Our target is adenylate kinase from Nostoc linckia.

Target sequence: MRIILLSDSNSIKNVQGKKLAEFYTTSYYDWQFLDDPAVVEAAKDILLKPSWIIDSFPRNLSQCRMITEFDFAIYLKLNQESGKLKEVLQYFQQQNRLTTLNASIETETLFGEILDAILPF

Starting nanobody, numbered sequentially along the chain: QVQLQESGGGLVQAGGSLRLSCAASGTTFSSLRFGWYRQAPGKERELVAGIKLNGNTFYADSVKSRFTISRDNAKNTVYLQMNSLKPEDTAVYYCAAIDVYDLEKEYWGQGTQVTVSS

Every structure and binding outcome you'll meet here is computed, and none has been measured.

## Trial 1: Position 53

We begin in the binder's CDR2 loop, swapping leucine 53 to valine. So here's the deal with this variant: it is predicted to bind worse. Leu53 rests against the target's Gly112 and Asp116, and its backbone hydrogen-bonds to that aspartate. With valine, no reliable bound arrangement emerges, so we can only infer that the shorter side chain reaches the helix less well. The starting design remains our parent sequence, the best so far.

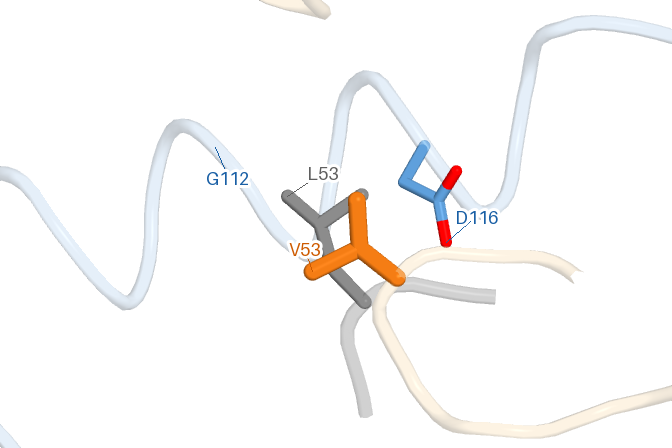
Leucine 53 to valine, with the old side chain in gray, the new one in orange, and target residues Gly112 and Asp116 in blue. The close-ups each come from a single predicted structure, whose polar contacts are dashed; only those that persist from model to model count as bonds in the text.

## Trial 2: Positions 100, 101 and 103

Over in CDR3, we swap valine 100 to phenylalanine, tyrosine 101 to tryptophan and leucine 103 to serine. All told, this variant is expected to bind far more weakly. The original residues together cover the target's Phe111, Leu115, Asp116 and Leu119, a largely hydrophobic patch. The variant can't be placed with confidence. Bigger rings may crowd the helix, and serine gives up greasy surface, but we can't separate those effects.

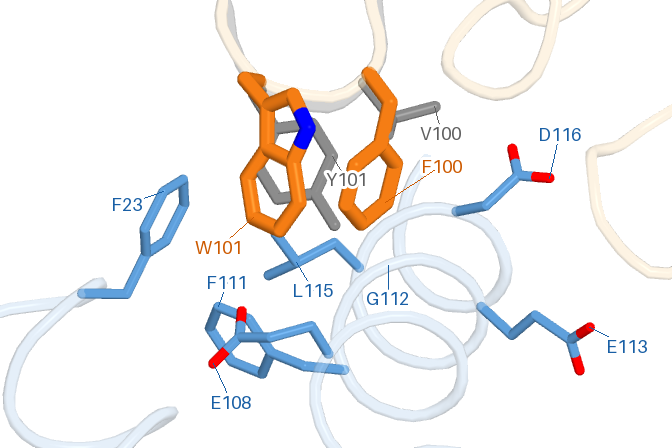
Tyrosine 101 to tryptophan and valine 100 to phenylalanine, laid onto the parent's pose near target Phe111, Gly112, Leu115 and Asp116.

## Trial 3: Position 100

Next is valine 100 to glutamine, alone. Our note on this one: probably a worse binder, by prediction. Val100 sits against the target's Asp116 and Leu119, while the glutamine variant has no convincing fit to inspect. Plausibly, a long polar side chain is a poor neighbour for that leucine.

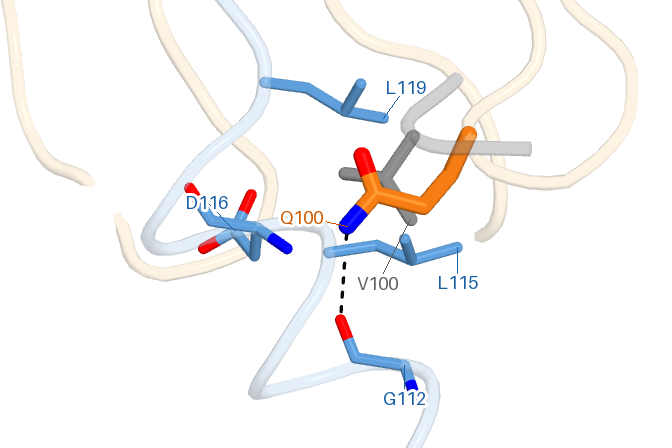
Valine 100 to glutamine, beside target Gly112, Leu115, Asp116 and Leu119.

## Trial 4: Positions 33, 50 and 100

Now we swap arginine 33 to leucine, glycine 50 to glutamate and valine 100 to phenylalanine. The model suggests this leaves affinity far lower than before. Arg33, in CDR1, forms a salt bridge with the target's Asp116 and hydrogen-bonds to the backbone of Asp116, Leu119 and Pro120. Leucine's side chain can do neither. Meanwhile, CDR2's Gly50, which only grazes the target's Phe121, acquires a charge, and position 100 gains bulk. The resulting pose is uncertain, and any of these could contribute.

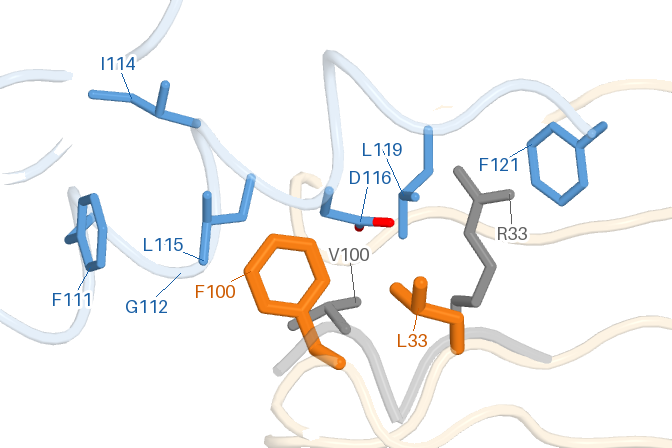
Valine 100 to phenylalanine and arginine 33 to leucine, laid onto the parent's pose near target Leu115, Asp116, Leu119 and Phe121.

## Trial 5: Position 101

Still working from the starting design, we swap tyrosine 101 to phenylalanine. In silico, this should raise affinity. The ring keeps its contacts with the target's Phe111 and Leu115 and adds Gly112. Elsewhere, the binder's Val100 also reaches Gly112, and its Arg33 now packs against the target's Asp116. Glycine leaves a helix surface open, and losing the hydroxyl may let the ring settle closer there. This becomes the parent sequence.

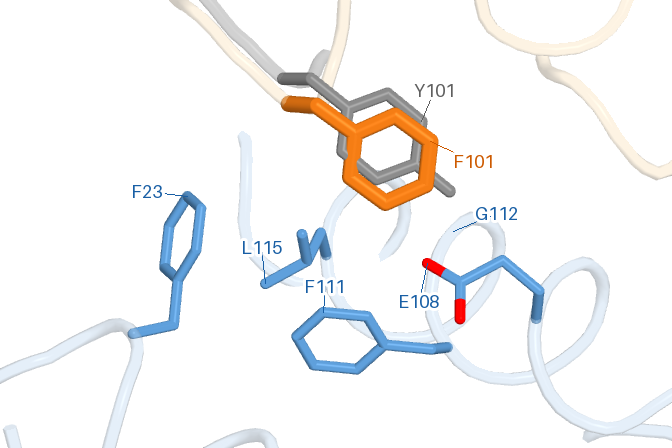
Tyrosine 101 to phenylalanine, among target Phe23, Glu108, Phe111, Gly112 and Leu115.

## Trial 6: Position 33

What about arginine 33 to lysine? Here's the deal: predicted binding is far worse. Arginine combines its salt bridge and backbone hydrogen bonds with packing against the target's Asp116, Leu119 and Phe121. Lysine keeps the charge, yet yields no dependable pose. The likely lesson is that arginine's flat guanidinium group, donating hydrogen bonds in several directions, offers more than charge alone.

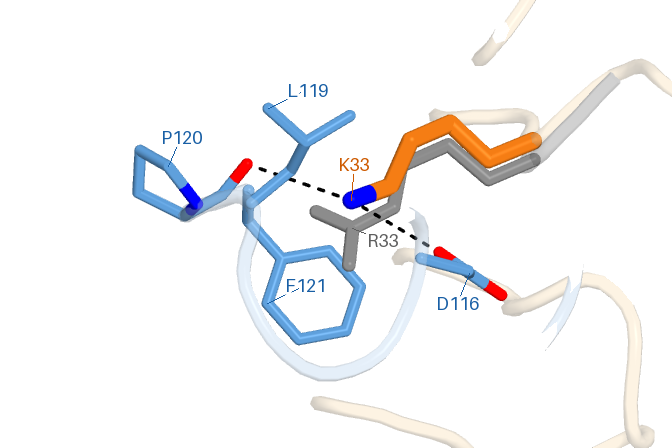
Arginine 33 to lysine, facing target Asp116, Leu119, Pro120 and Phe121.

## Trial 7: Positions 33, 52 and 54

This trial combines arginine 33 to tyrosine, lysine 52 to valine and asparagine 54 to tyrosine. All told, the modelled variant binds much more weakly. In the parent sequence, CDR2's Lys52 leans on the target's Asp116 and Phe121, and its Asn54 meets the target's Glu113. We get no trustworthy picture afterwards. Removing both positive charges beside Asp116 is a reasonable suspect, though no swap is tested alone here.

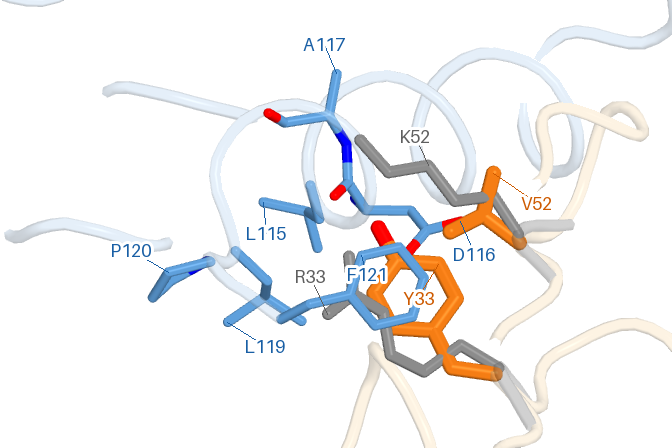
Arginine 33 to tyrosine and lysine 52 to valine, laid onto the parent's pose near target Asp116, Leu119, Pro120 and Phe121.

## Trial 8: Positions 53, 56 and 101

Here we have leucine 53 to lysine, asparagine 56 to glycine and phenylalanine 101 to tyrosine. Mark this one as probably a far worse binder, going by the prediction. Lys53 gains a salt bridge with the target's Glu113 but leaves Gly112, and the binder's Lys52 adds hydrogen bonds to the target backbone. Position 56 makes no lasting contact either way.

But Tyr101 slides off the target's Phe111 and Leu115 to lie against Thr109 and Gly112, and the binder's Arg33, Asn54 and Val100 each lose some packing. Apparently the new polar contacts don't repay those losses.

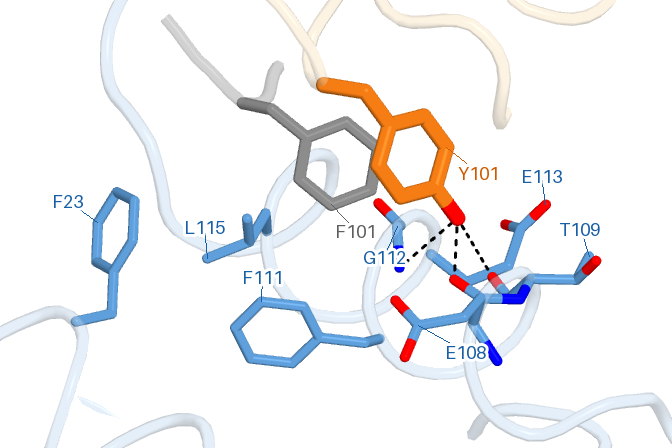
Phenylalanine 101 to tyrosine, near target Thr109, Phe111, Gly112 and Leu115.

## Trial 9: Position 101

Now take phenylalanine 101 to leucine. The model suggests affinity ends up lower than before. Phenylalanine spans the target's Phe111, Gly112 and Leu115, whereas leucine holds only Phe111. Being hydrophobic seems insufficient here, and the breadth of the ring probably matters. We keep Phe101.

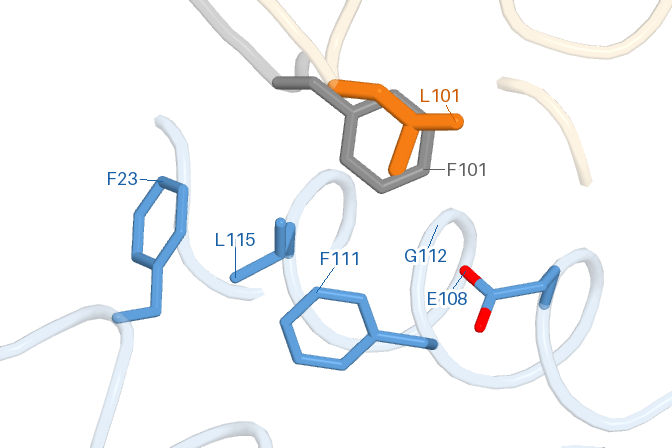
Phenylalanine 101 to leucine, near target Phe111, Gly112 and Leu115.

## Trial 10: Position 34

Back in CDR1, we swap phenylalanine 34 to arginine. In silico, this should leave affinity about where it was. Phe34 just brushes the target's Phe121, and arginine finds no consistent partner, which may be why such a drastic chemical change matters so little. The parent sequence stays as it is.

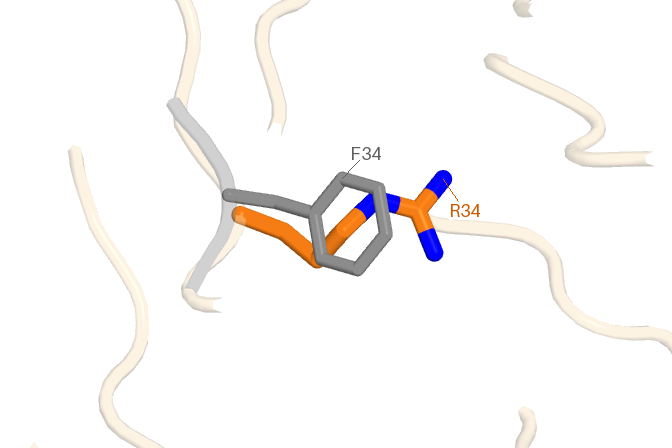
Phenylalanine 34 to arginine, with no target residue close enough to draw.

## Trial 11: Positions 53, 58 and 98

Next come leucine 53 to arginine, phenylalanine 58 to lysine and isoleucine 98 to alanine. The deal here is that binding is predicted to be far worse. Charged side chains replace Leu53, against the target's Gly112 and Asp116, and CDR2's Phe58, against the target's Phe121. Ile98 has no steady hold on the target, though it might support its own CDR3 loop. Without a credible bound structure, the contacts can't tell us which swap matters.

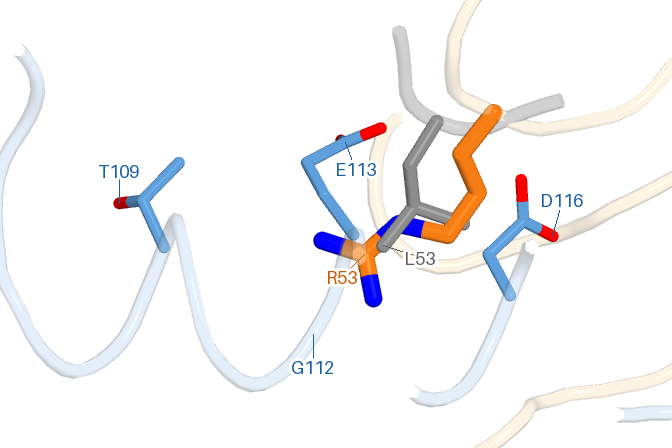
Leucine 53 to arginine, beside target Thr109, Gly112, Glu113 and Asp116.

## Trial 12: Position 103

In CDR3, we swap leucine 103 to proline. All told, this variant is computed to bind more strongly. Proline touches the target's Leu119, just as leucine does, while the binder's Ile98 takes over from Val100 against that same residue. That exchange doesn't really explain the gain. Proline restricts the backbone, so perhaps it steadies a useful loop shape. Pro103 joins Phe101 in the parent sequence.

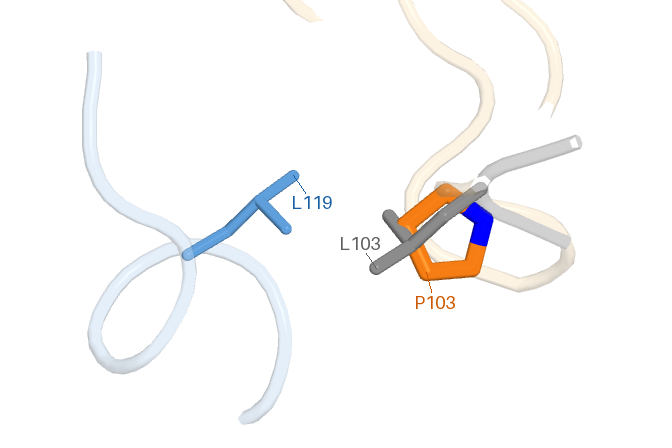
Leucine 103 to proline, next to target Leu119.

## Trial 13: Positions 28, 53 and 98

Now consider threonine 28 to serine, leucine 53 to serine and isoleucine 98 to alanine. Our note on the prediction reads: probably a much worse binder. Thr28, in CDR1, has no regular target contact, but Leu53 covers the target's Gly112 and Asp116, and Ile98 now meets the target's Leu119. The variant's placement is unresolved. Trimming both hydrophobic side chains plausibly costs packing, though we can't divide the blame.

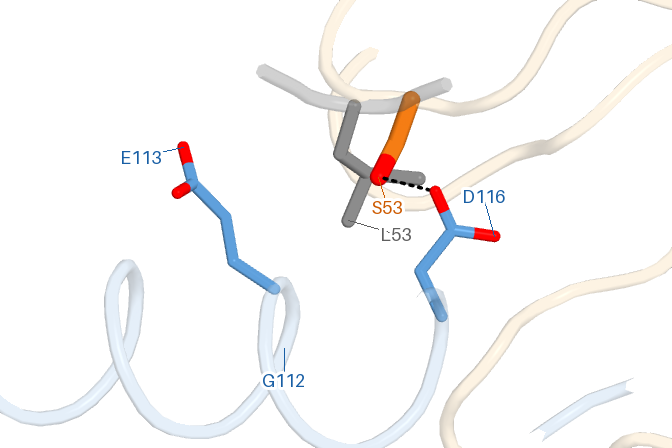
Leucine 53 to serine, beside target Gly112, Glu113 and Asp116.

## Trial 14: Position 101

This time it's phenylalanine 101 to glutamate. The model puts affinity lower than before. The ring's packing against the target's Phe111, Gly112 and Leu115 gives way to glancing contact with Phe23 and Leu115. The binder's Val100 picks up Leu115, but its Arg33 loses packing against the target's Asp116. A carboxylate prefers water, so it presumably suits this greasy patch poorly.

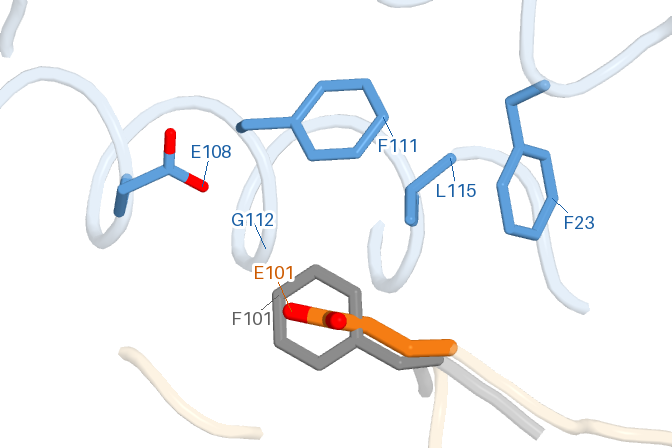
Phenylalanine 101 to glutamate, among target Phe23, Glu108, Phe111, Gly112 and Leu115.

## Trial 15: Position 33

We turn to arginine 33 to valine. In silico, this should lower affinity. Valine keeps only the contact with the target's Leu119, losing the salt bridge and hydrogen bonds. The binder's Leu53, Asn54 and Val100 also shed helix contacts. Its Lys52, though, now bonds to the target backbone at Asp116 and Leu119, and its Pro103 reaches the target's Phe23, which may cushion the loss. We keep Arg33.

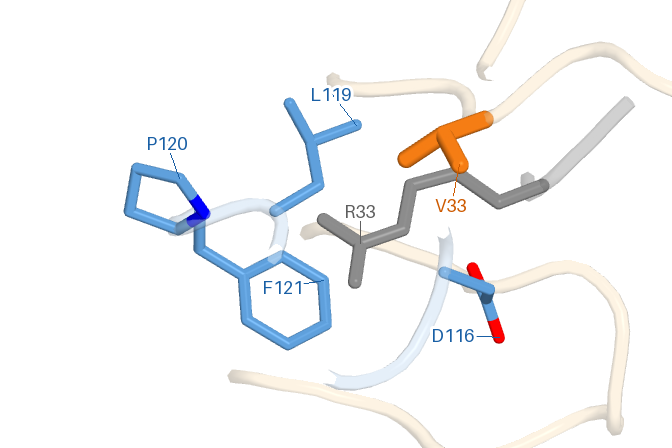
Arginine 33 to valine, facing target Asp116, Leu119, Pro120 and Phe121.

## Trial 16: Positions 52, 53 and 58

Within CDR2, we swap lysine 52 to glutamine, leucine 53 to isoleucine and phenylalanine 58 to lysine. So here's the deal: this variant is predicted to bind better. Gln52 retains lysine's contacts with the target's Asp116 and Phe121. Ile53 preserves leucine's packing and backbone hydrogen bond, and adds the target's Glu113. Phe58 has no persistent contact in this parent sequence, and Lys58 only skims the target's Phe121. The binder's Val100 also replaces Ile98 against the target's Leu119.

Isoleucine's wider contact may help, but the credit belongs to the combination, and all three swaps carry forward.

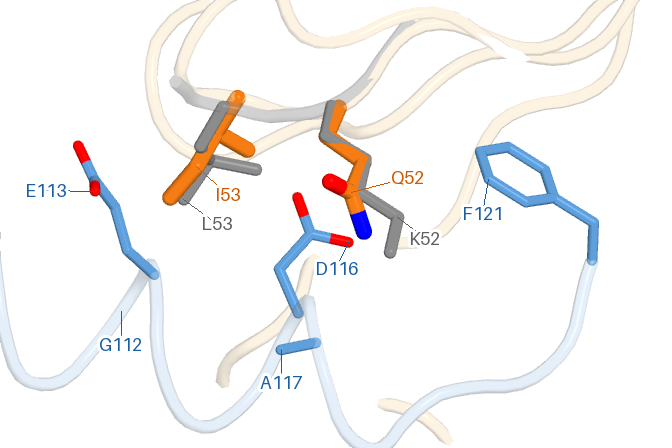
Leucine 53 to isoleucine and lysine 52 to glutamine, near target Gly112, Glu113, Asp116, Ala117 and Phe121.

## What this target wants

The best design overall carries Gln52, Ile53, Lys58, Phe101 and Pro103. It is predicted to bind far better than the start, with a confidently modelled interface.

Final sequence: QVQLQESGGGLVQAGGSLRLSCAASGTTFSSLRFGWYRQAPGKERELVAGIQINGNTKYADSVKSRFTISRDNAKNTVYLQMNSLKPEDTAVYYCAAIDVFDPEKEYWGQGTQVTVSS

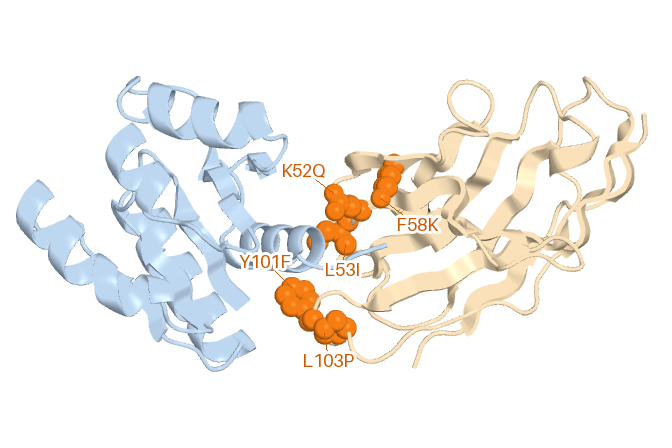
The whole final complex, with the target in pale blue, the binder in pale orange, and side chains that differ from the start as orange spheres.

So what should you take home? The predictions favor a binder that covers the target's last helix and tail, from Phe111 to Phe121. They favor arginine at binder position 33, pairing with the target's Asp116 and hydrogen-bonding to the tail's backbone. At 101 they favor phenylalanine, spread across the target's Phe111, Gly112 and Leu115. Beside it, they favor compact, nonpolar valine at 100, and proline at 103 against the target's Leu119 and Phe23.

In CDR2, the preference is for a hydrophobic side chain of leucine's size at 53, with isoleucine doing best in the company of Gln52 and Lys58. The binder's Asn54 hydrogen-bonds to the target's Glu113, and its framework Leu47 meets the target's Phe121, though neither is tested alone.

The predictions argue against replacing Arg33, even with lysine, against shortening position 53, and against glutamine at 100. At 101, avoid adding a hydroxyl or giving up the ring. More tentatively, since the evidence comes from combined swaps, avoid bulkier residues at 100 and 101, and avoid trading hydrophobic packing for a new salt bridge.